# A nanobody against a GatB/YqeY domain-containing protein

The starting design was a nanobody modelled against the helices of a GatB/YqeY domain-containing protein from Alphaproteobacteria, with CDR3 supplying most of the interface.

Target sequence: MPEHHPEPDHAGQMKARMRLDLKEAMKGKRAEEITVLRVLLAAIDNAEAPDIGSAPLQVAGLSNEVERLALSPEKLRAILAAEIADREQAAAQFAPLGQGERAEALLREAEIVRRYCGG

Starting nanobody: EVQLVESGGGLVQPGGSLRLSCAASGFISPGSKLGWFRQAPGQEREFVAAIGVFSGSTDYSDSAEGRFTISRDNAKNTVYLQMNSLKPEDTGVYFCARIRRFASGDVLIVWGQGTQVTVSS

The two are predicted to dock like this:
């Protein structure tokens, strides 16, 4: 087989890992992990979709498929960082209101997301 | 940081129509909904309508259902509230808000500054 090094499919590799972890979380009935992993998979899938108001880029020679698969590592990191930030911001809103259990739950969800930020 | 900017408010007679716009800047995570809340003088903010940013699913309050339509334009990162058959009780400041659903429940993350809607003869 020819040796070549196309850009790694970081989003595809991350989704594959998340799907395996989702399967394990479902076996263990870990509801928080299940919910967070489904959110992360949807976020990555939605980031791969083309804009509704844009015509797809046509690439001569190979295929008429839209360019949906190539998330940069930077964009993938931004997606995960946004998921963490939203949860930490929400937790900060609940803590001073005496809703510590809700704040702790959100921080646990943020830690689930953080598992995927190491690359 | 996400910023929300409302526009389209104004003075309108009963029975009239207005279209509110909420332009979002910055990254909006796909689990977000964008929605509208309103506040009449001396009252608490109340939910009006929301739409999932990626799912497109909509929710309406009882007072809005049948008269108001929420929609989105993802290319412009903008959400609209079409308000028809307006009544004096619809008067208030209308706020755009970003809402996230977490395993622990829905949380309001960001508010806009608000736009005034006045329905009066």
């Amino acid at each position: 087989m020819p040796e070549h090094h196309p850009e790694p499919d970081h989003a595809g590799q991350m989704k594959a890992r998340m799907r395996l972890d989702l399967k394990e979380a479902m076996k263990g009935k870990r509801a928080e992990e299940i919910t967070v992993l489904r959110v992360l998979l949807a976020a990555i899938d939605n980031a791969e979709a083309p804009d509704i108001g844009s015509a797809p880029l046509q690439v001569a020679g190979l295929s008429n498929e839209v360019e949906r698969l190539a998330l940069s590592p930077e964009k993938l990191r931004a997606i995960l960082a946004a998921e963490i930030a939203d949860r930490e911001q929400a937790a900060a809103q609940f803590a001073p209101l005496g809703q510590g259990e809700r704040a702790e739950a959100l921080l646990r969800e943020a830690e689930i997301v953080r598992r995927y930020c190491g690359g | 940081e996400v910023q929300l900017v409302e526009s389209g408010g104004g003075l309108v007679q009963p029975g009239g129509s207005l279209r509110l716009s909420c332009a979002a800047s910055g990254f909006i995570s796909p689990g977000s909904k964008l929605g509208w809340f309103r506040q009449a003088p001396g009252q608490e903010r109340e939910f009006v309508a929301a739409i999932g940013v990626f799912s497109g699913s909509t929710d309406y309050s009882d007072s809005a259902e049948g008269r108001f339509t929420i929609s989105r334009d993802n290319a412009k990162n903008t959400v609209y509230l079409q308000m028809n058959s307006l009544k004096p009780e619809d008067t208030g400041v209308y706020f755009c808000a970003r809402i996230r659903r977490f395993a622990s429940g829905d949380v309001l993350i960001v508010w806009g500054q608000g736009t005034q809607v006045t329905v009066s003869s």

Numbering is sequential along each chain and follows no antibody scheme. In CDR3, Arg98 formed a salt bridge with target Asp86, and Arg100 paired with target Glu83 and Asp86. Binder Phe102 lay across target Asp86, Arg87, Ala90 and Leu106, while binder residues 107 to 109 met target Gln89, Ala90, Gln93 and Phe94. In CDR1, Phe27 covered target Ile79 and Ala82, and Ser29 hydrogen-bonded to target Asp86. Binder Pro30 and Phe54 both rested on target Asn46.

All structures and changes in binding were computed, not measured.

## Ala103Gly

The predicted affinity class for Ala103Gly was essentially unaltered. Removing this CDR3 methyl group ended its contact with target Thr35, which suggested that the contact mattered little. The starting design remained the incumbent, the best design so far.

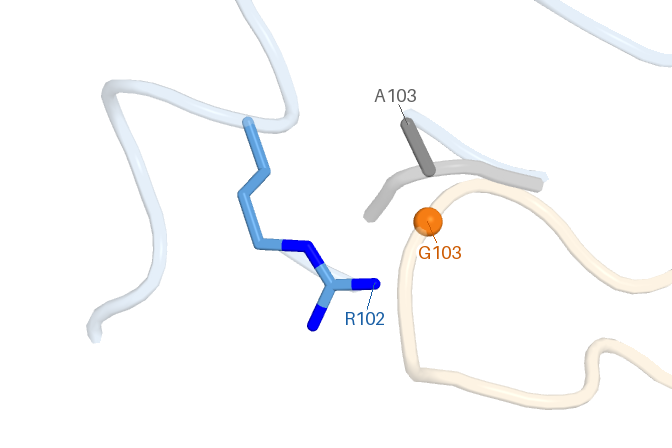
Ala103Gly near target Arg102, with the old binder laid onto the new pose, the old side chain gray, the new orange and the target blue. The close-ups each come from a single predicted structure, whose polar contacts are dashed; the text goes by what most predictions agree on, which may be fewer bonds.

## Arg101Leu and Ala103Gly

Model output for Arg101Leu with Ala103Gly was roughly unaltered binding. Neither residue at binder position 101 held a lasting contact. Binder Asp106 gained a salt bridge with target Arg102, perhaps offset by binder Val107 leaving target Ala90 and Phe94. Neither swap was kept.

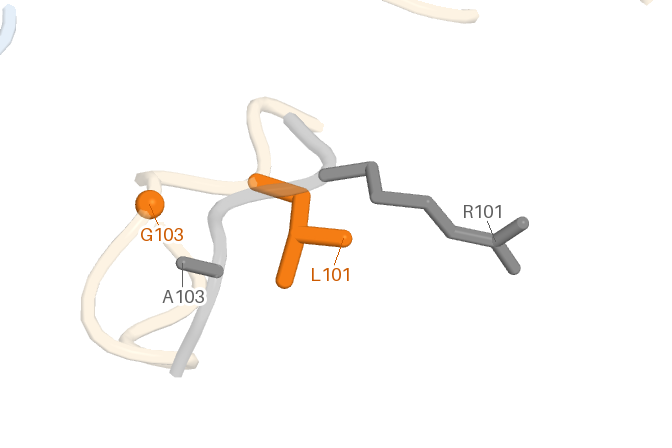
Ala103Gly and Arg101Leu, with the old binder laid onto the new pose and no target residue near enough to draw.

## Arg98His and Ala103Gln

With Arg98His and Ala103Gln in place, predicted binding fell steeply, and the mutant could not be placed reliably. Histidine, shorter and mostly neutral, would struggle to replace arginine at target Asp86, while glutamine might crowd target Thr35. Either swap could have been responsible.

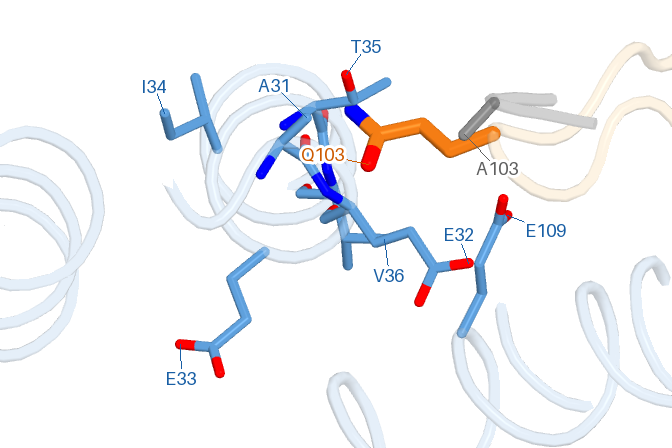
Ala103Gln laid onto the earlier pose, near target Glu33, Ile34, Thr35 and Glu109.

## Leu108Ser

The model said Leu108Ser strengthened the interface. Leucine had bonded to target Gln93 through its backbone; serine hydrogen-bonded to it and also nestled against target Ala90. Binder Asp106 replaced Val107 against target Phe94 and formed a salt bridge with target Arg102. That rearrangement had brought no net gain with Arg101Leu and Ala103Gly, so the small, polar serine probably contributed directly. This mutant became the incumbent.

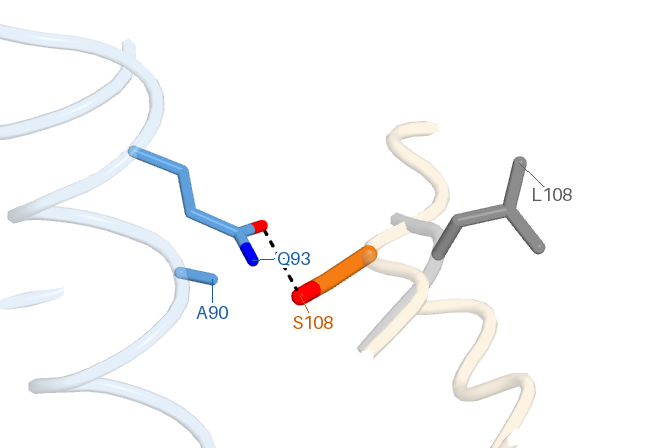
Leu108Ser with target Ala90 and Gln93.

## Arg100Asn

Arg100Asn was predicted to be a major setback, leaving no trustworthy pose. Arginine had paired with target Glu83 and Asp86 despite the like charge of target Arg87 nearby. Asparagine presumably lacked the charge and reach to do so.

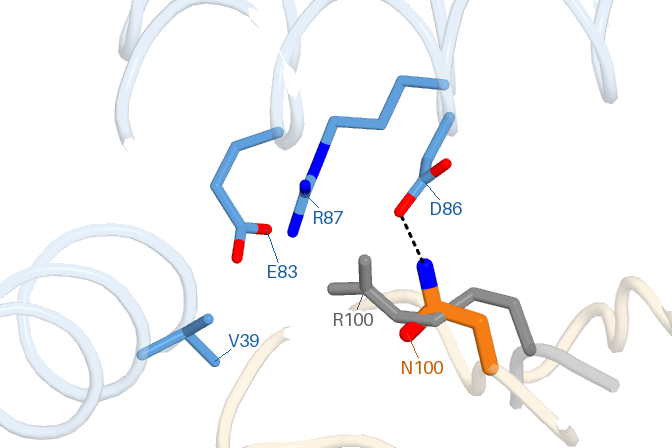
Arg100Asn with target Val39, Glu83, Asp86 and Arg87.

## Val107Pro and Ser108Leu

Predicted affinity for Val107Pro with Ser108Leu was compromised. Valine had grazed target Phe94, and proline only grazed target Gln93. The restored leucine lay against target Asp86, Gln89 and Ala90 without serine's hydrogen bond, and binder Asp106 lost its salt bridge. Undoing the serine could explain the drop, though proline may have contributed.

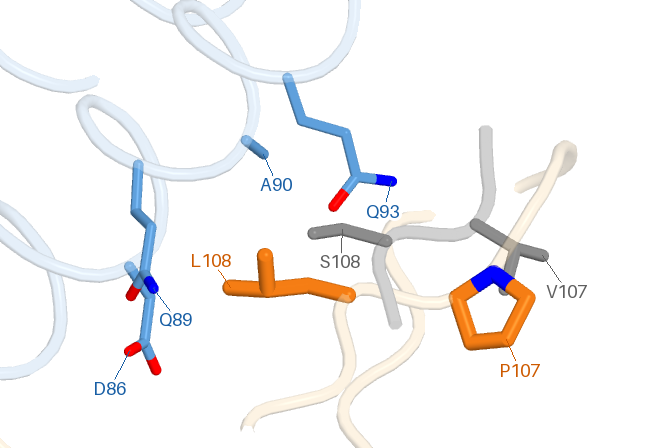
Ser108Leu and Val107Pro with target Asp86, Gln89, Ala90 and Gln93.

## Arg100Gln

Model output for Arg100Gln was severely impaired binding, with no dependable placement. Glutamine reaches farther than asparagine but is also neutral, which pointed to the missing positive charge beside target Glu83 and Asp86.

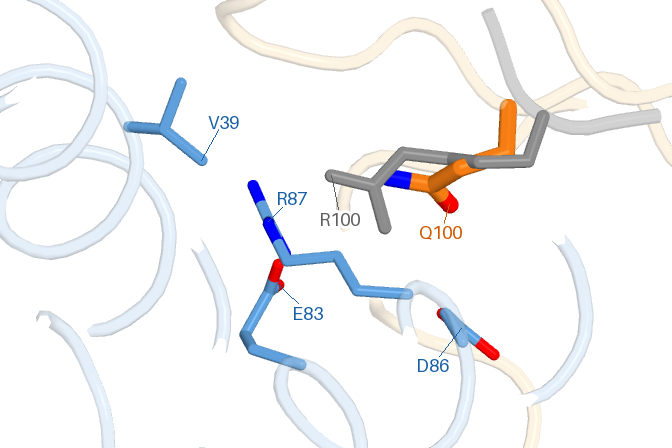
Arg100Gln with target Val39, Glu83, Asp86 and Arg87.

## Asp106Ala

With Asp106Ala in place, computed binding fell. Alanine still met target Phe94 but could not form the salt bridge with target Arg102. Hydrogen bonds from binder Ser29 to target Asp86, and from binder Ser108 and Ile109 to target Gln93, also disappeared, suggesting that aspartate helped seat the wider interface.

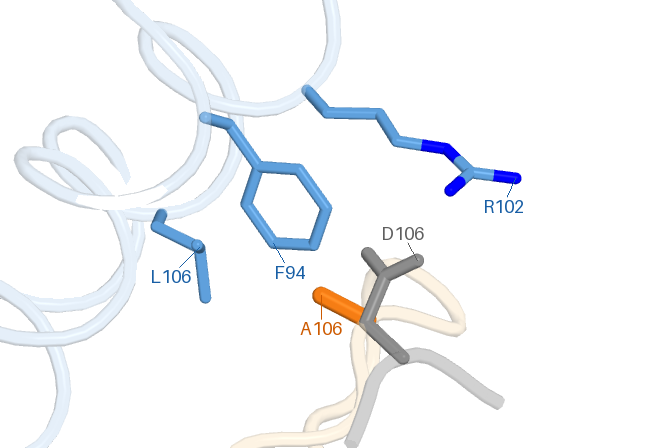
Asp106Ala with target Phe94, Arg102 and Leu106.

## Arg100Tyr

The model said Arg100Tyr greatly weakened the interface, leaving the pose uncertain. A large aromatic side chain with a hydroxyl apparently could not substitute for charge pairing with target Glu83 and Asp86.

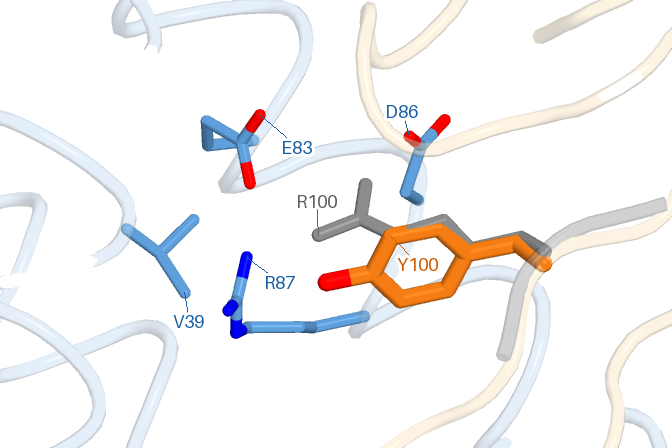
Arg100Tyr laid onto the earlier pose, with target Val39, Glu83, Asp86 and Arg87.

## Arg98Ser

Arg98Ser was expected to be a large setback, and no reliable complex emerged. Serine is short and uncharged, so losing the salt bridge with target Asp86 was the likely cause. Unlike the earlier histidine mutant, this one isolated binder position 98.

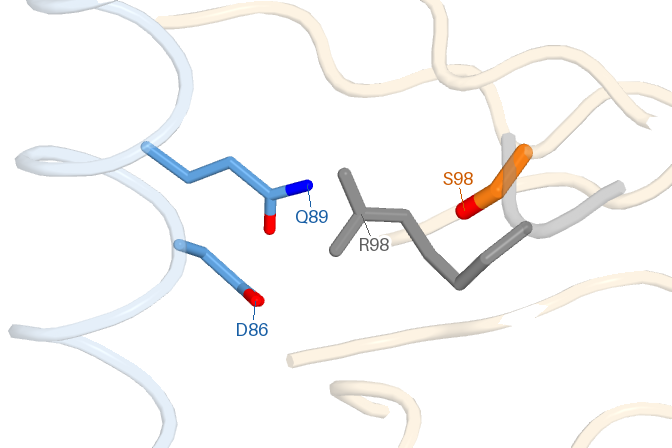
Arg98Ser with target Asp86 and Gln89.

## Arg101Leu and Asp106Pro

Computed affinity for Arg101Leu with Asp106Pro was badly compromised, and the pose was unresolved. Proline removed the charge that had paired with target Arg102 and may have distorted CDR3. It was the likelier cause, since Arg101Leu had been tolerated in another pairing.

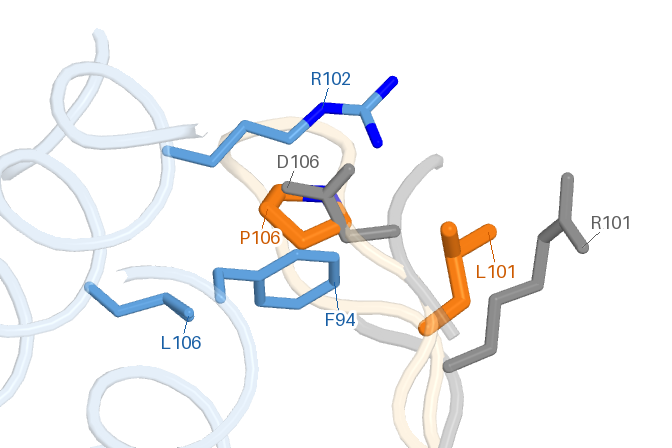
Asp106Pro and Arg101Leu with target Phe94, Arg102 and Leu106.

## Phe54Leu and Ala103Leu

With Phe54Leu and Ala103Leu in place, predicted binding fell sharply, and no credible pose remained. The first swap removed the CDR2 ring resting on target Asn46, and the second added bulk where alanine had skimmed target Thr35. Their effects could not be separated.

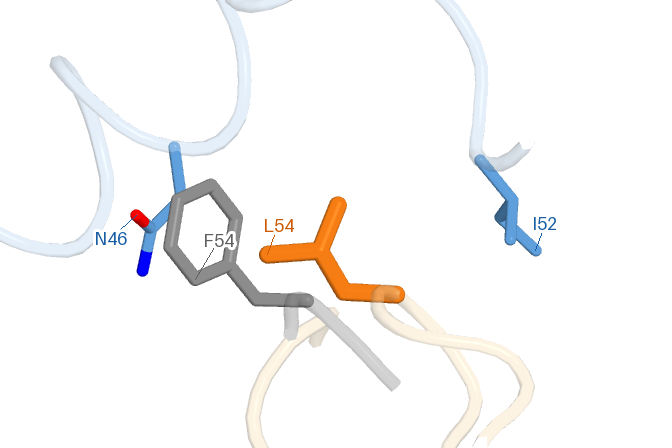
Phe54Leu with target Asn46 and Ile52.

## Phe27Ile and Gly31Asp

Model output for Phe27Ile with Gly31Asp was improved binding. In CDR1, isoleucine covered target Ala78, Ile79 and Ala82 as phenylalanine had, while aspartate brushed target Val39 where glycine had made no lasting contact. The pose moved, bringing binder Pro30 onto target Ala42 and giving binder Ser104 a backbone hydrogen bond with target Glu109. Binder Ser29 lost its bond to target Asp86, and binder Phe54 left target Asn46. These trades did not clearly explain the gain or single out either swap. Both entered the incumbent.

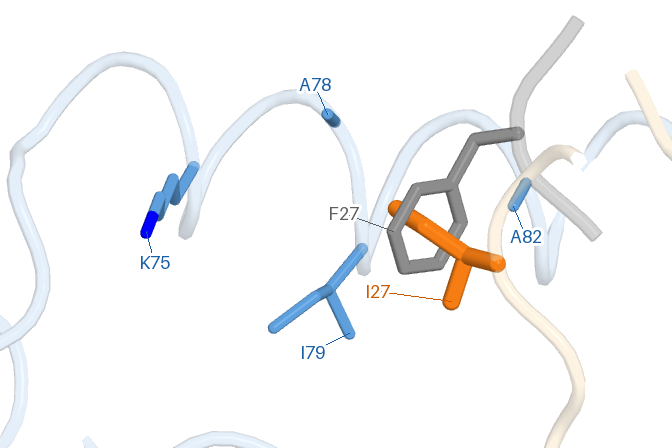
Phe27Ile with target Lys75, Ala78, Ile79 and Ala82.

## Pro30Ala and Ser108Thr

The model said Pro30Ala with Ser108Thr weakened the interface substantially. Proline had fitted against target Ala42, Ala43 and Asn46, whereas alanine only just reached the last of these. In a shifted pose, threonine pressed on target Ala90 and Phe94, where serine had lightly met Ala90, and binder Asp106 left target Arg102. Losing the proline ring was a plausible but unisolated cause.

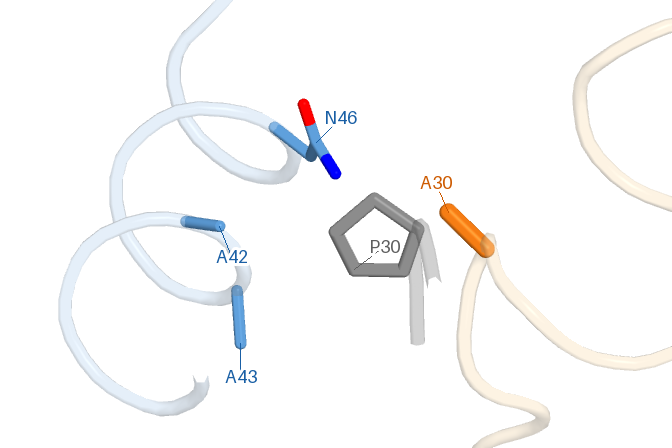
Pro30Ala with target Ala42, Ala43 and Asn46.

## Ser104Gln and Val107Ala

Ser104Gln with Val107Ala was predicted to be an improvement. The backbone hydrogen bond at binder position 104 moved from target Glu109 to target Arg102, while alanine, like valine, only skimmed target Phe94. As the pose shifted, binder Ser108 settled on target Ala90 and, with binder Ile109, hydrogen-bonded to target Gln93. These gains perhaps outweighed the packing lost by binder Ala103 and Asp106. Both swaps joined the incumbent, their separate shares unknown.

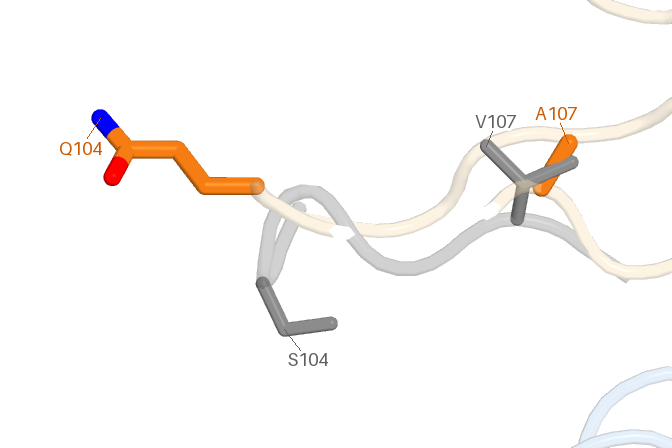
Ser104Gln and Val107Ala, with the old binder laid onto the new pose and no target residue near enough to draw.

## Ser108Arg and Ile109Thr

Predicted affinity for Ser108Arg with Ile109Thr was heavily compromised. Arginine gained a salt bridge with target Asp86 and a hydrogen bond to target Gln89, but the pose moved and both positions lost their bonds to target Gln93. Threonine held no lasting contact, and binder Gln104 let go of target Arg102. The added charge pair apparently could not repay these losses.

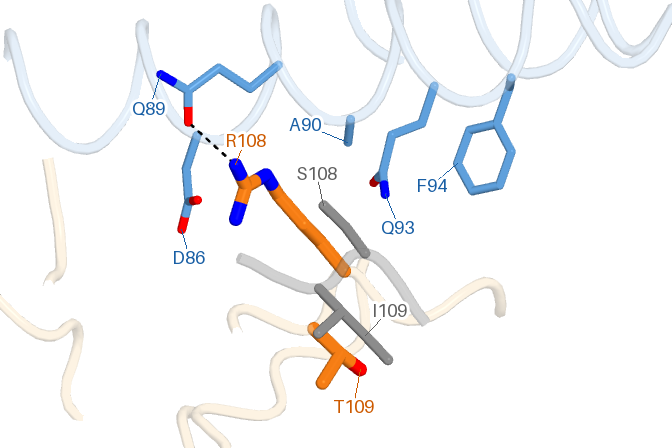
Ser108Arg and Ile109Thr with target Asp86, Gln89, Ala90, Gln93 and Phe94.

## Phe102Trp and Gly105Pro

Model output for Phe102Trp with Gly105Pro was greatly impaired binding, without a reliable placement. Tryptophan may have been too large for phenylalanine's seat among target Asp86, Arg87, Ala90 and Leu106. Alternatively, proline may have blocked a CDR3 bend that glycine allowed near target Arg102.

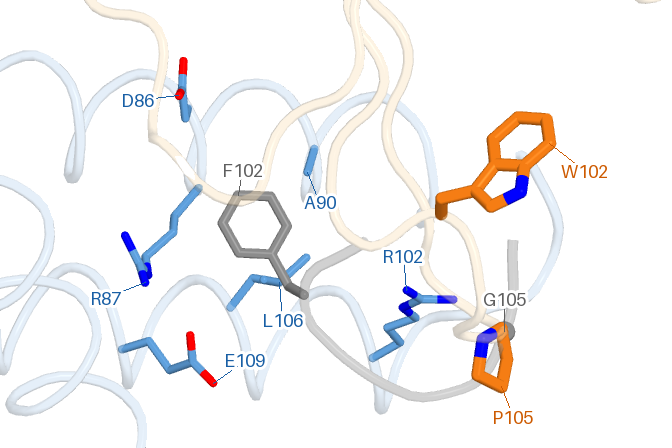
Phe102Trp and Gly105Pro laid onto the earlier pose, with target Asp86, Arg87, Ala90, Arg102, Leu106 and Glu109.

## Ile27Thr and Arg100Asn

With Ile27Thr and Arg100Asn in place, modelled binding fell far, and the pose became uncertain. Threonine put a hydroxyl at the position facing nonpolar target Ala78, Ile79 and Ala82. Its cost was unclear, because Arg100Asn alone had already produced a large predicted loss.

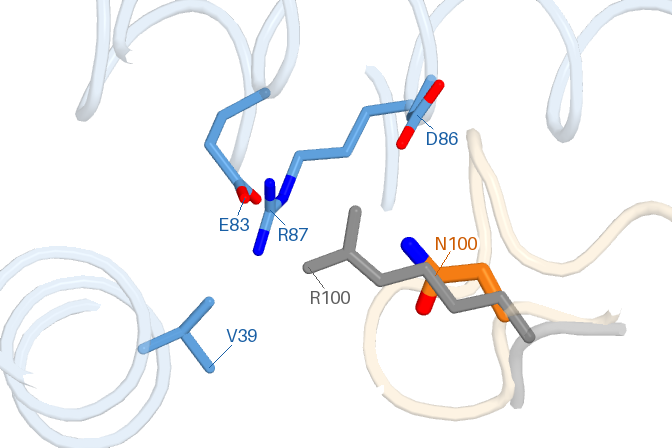
Arg100Asn laid onto the earlier pose, with target Val39, Glu83, Asp86 and Arg87.

## Phe27Ile, Gly31Asp, Ser104Gln, Val107Ala and Leu108Ser together

The best design overall carried these five swaps. It was predicted to bind far better than the start, with a confidently modelled interface.

Final nanobody: EVQLVESGGGLVQPGGSLRLSCAASGIISPDSKLGWFRQAPGQEREFVAAIGVFSGSTDYSDSAEGRFTISRDNAKNTVYLQMNSLKPEDTGVYFCARIRRFAQGDASIVWGQGTQVTVSS

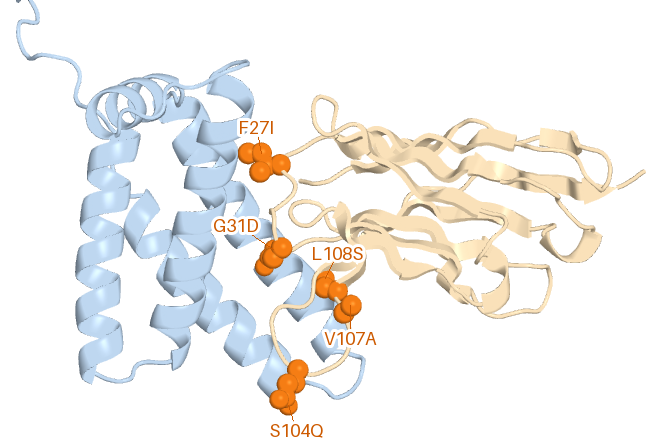
The final complex, with the target pale blue, the binder pale orange and side chains that differ from the start as orange spheres.

## What the target wanted from a binder

Above all, the predictions favored arginine at binder positions 98 and 100, facing the acidic patch of target Glu83 and Asp86. Around that core, the best design placed nonpolar side chains on the target's helices: binder Ile27 on Ala78, Ile79 and Ala82, binder Pro30 on Ala43 and Asn46, and binder Phe102 by Ala90 and Leu106. These three positions were changed only in paired swaps, so their requirements were less certain.

Farther along CDR3, the predictions favored polar contacts. A small serine at 108 and the backbone of Ile109 bonded to target Gln93. Binder Gln104 and Asp106 ended with backbone hydrogen bonds to target Arg102, and Asp106 also bonded to target Gln99.

The predictions argued against neutral replacements for either arginine or for Asp106. More tentatively, they disfavored larger side chains at binder positions 102, 103 and 108, removal of Pro30, and new prolines at 105 to 107.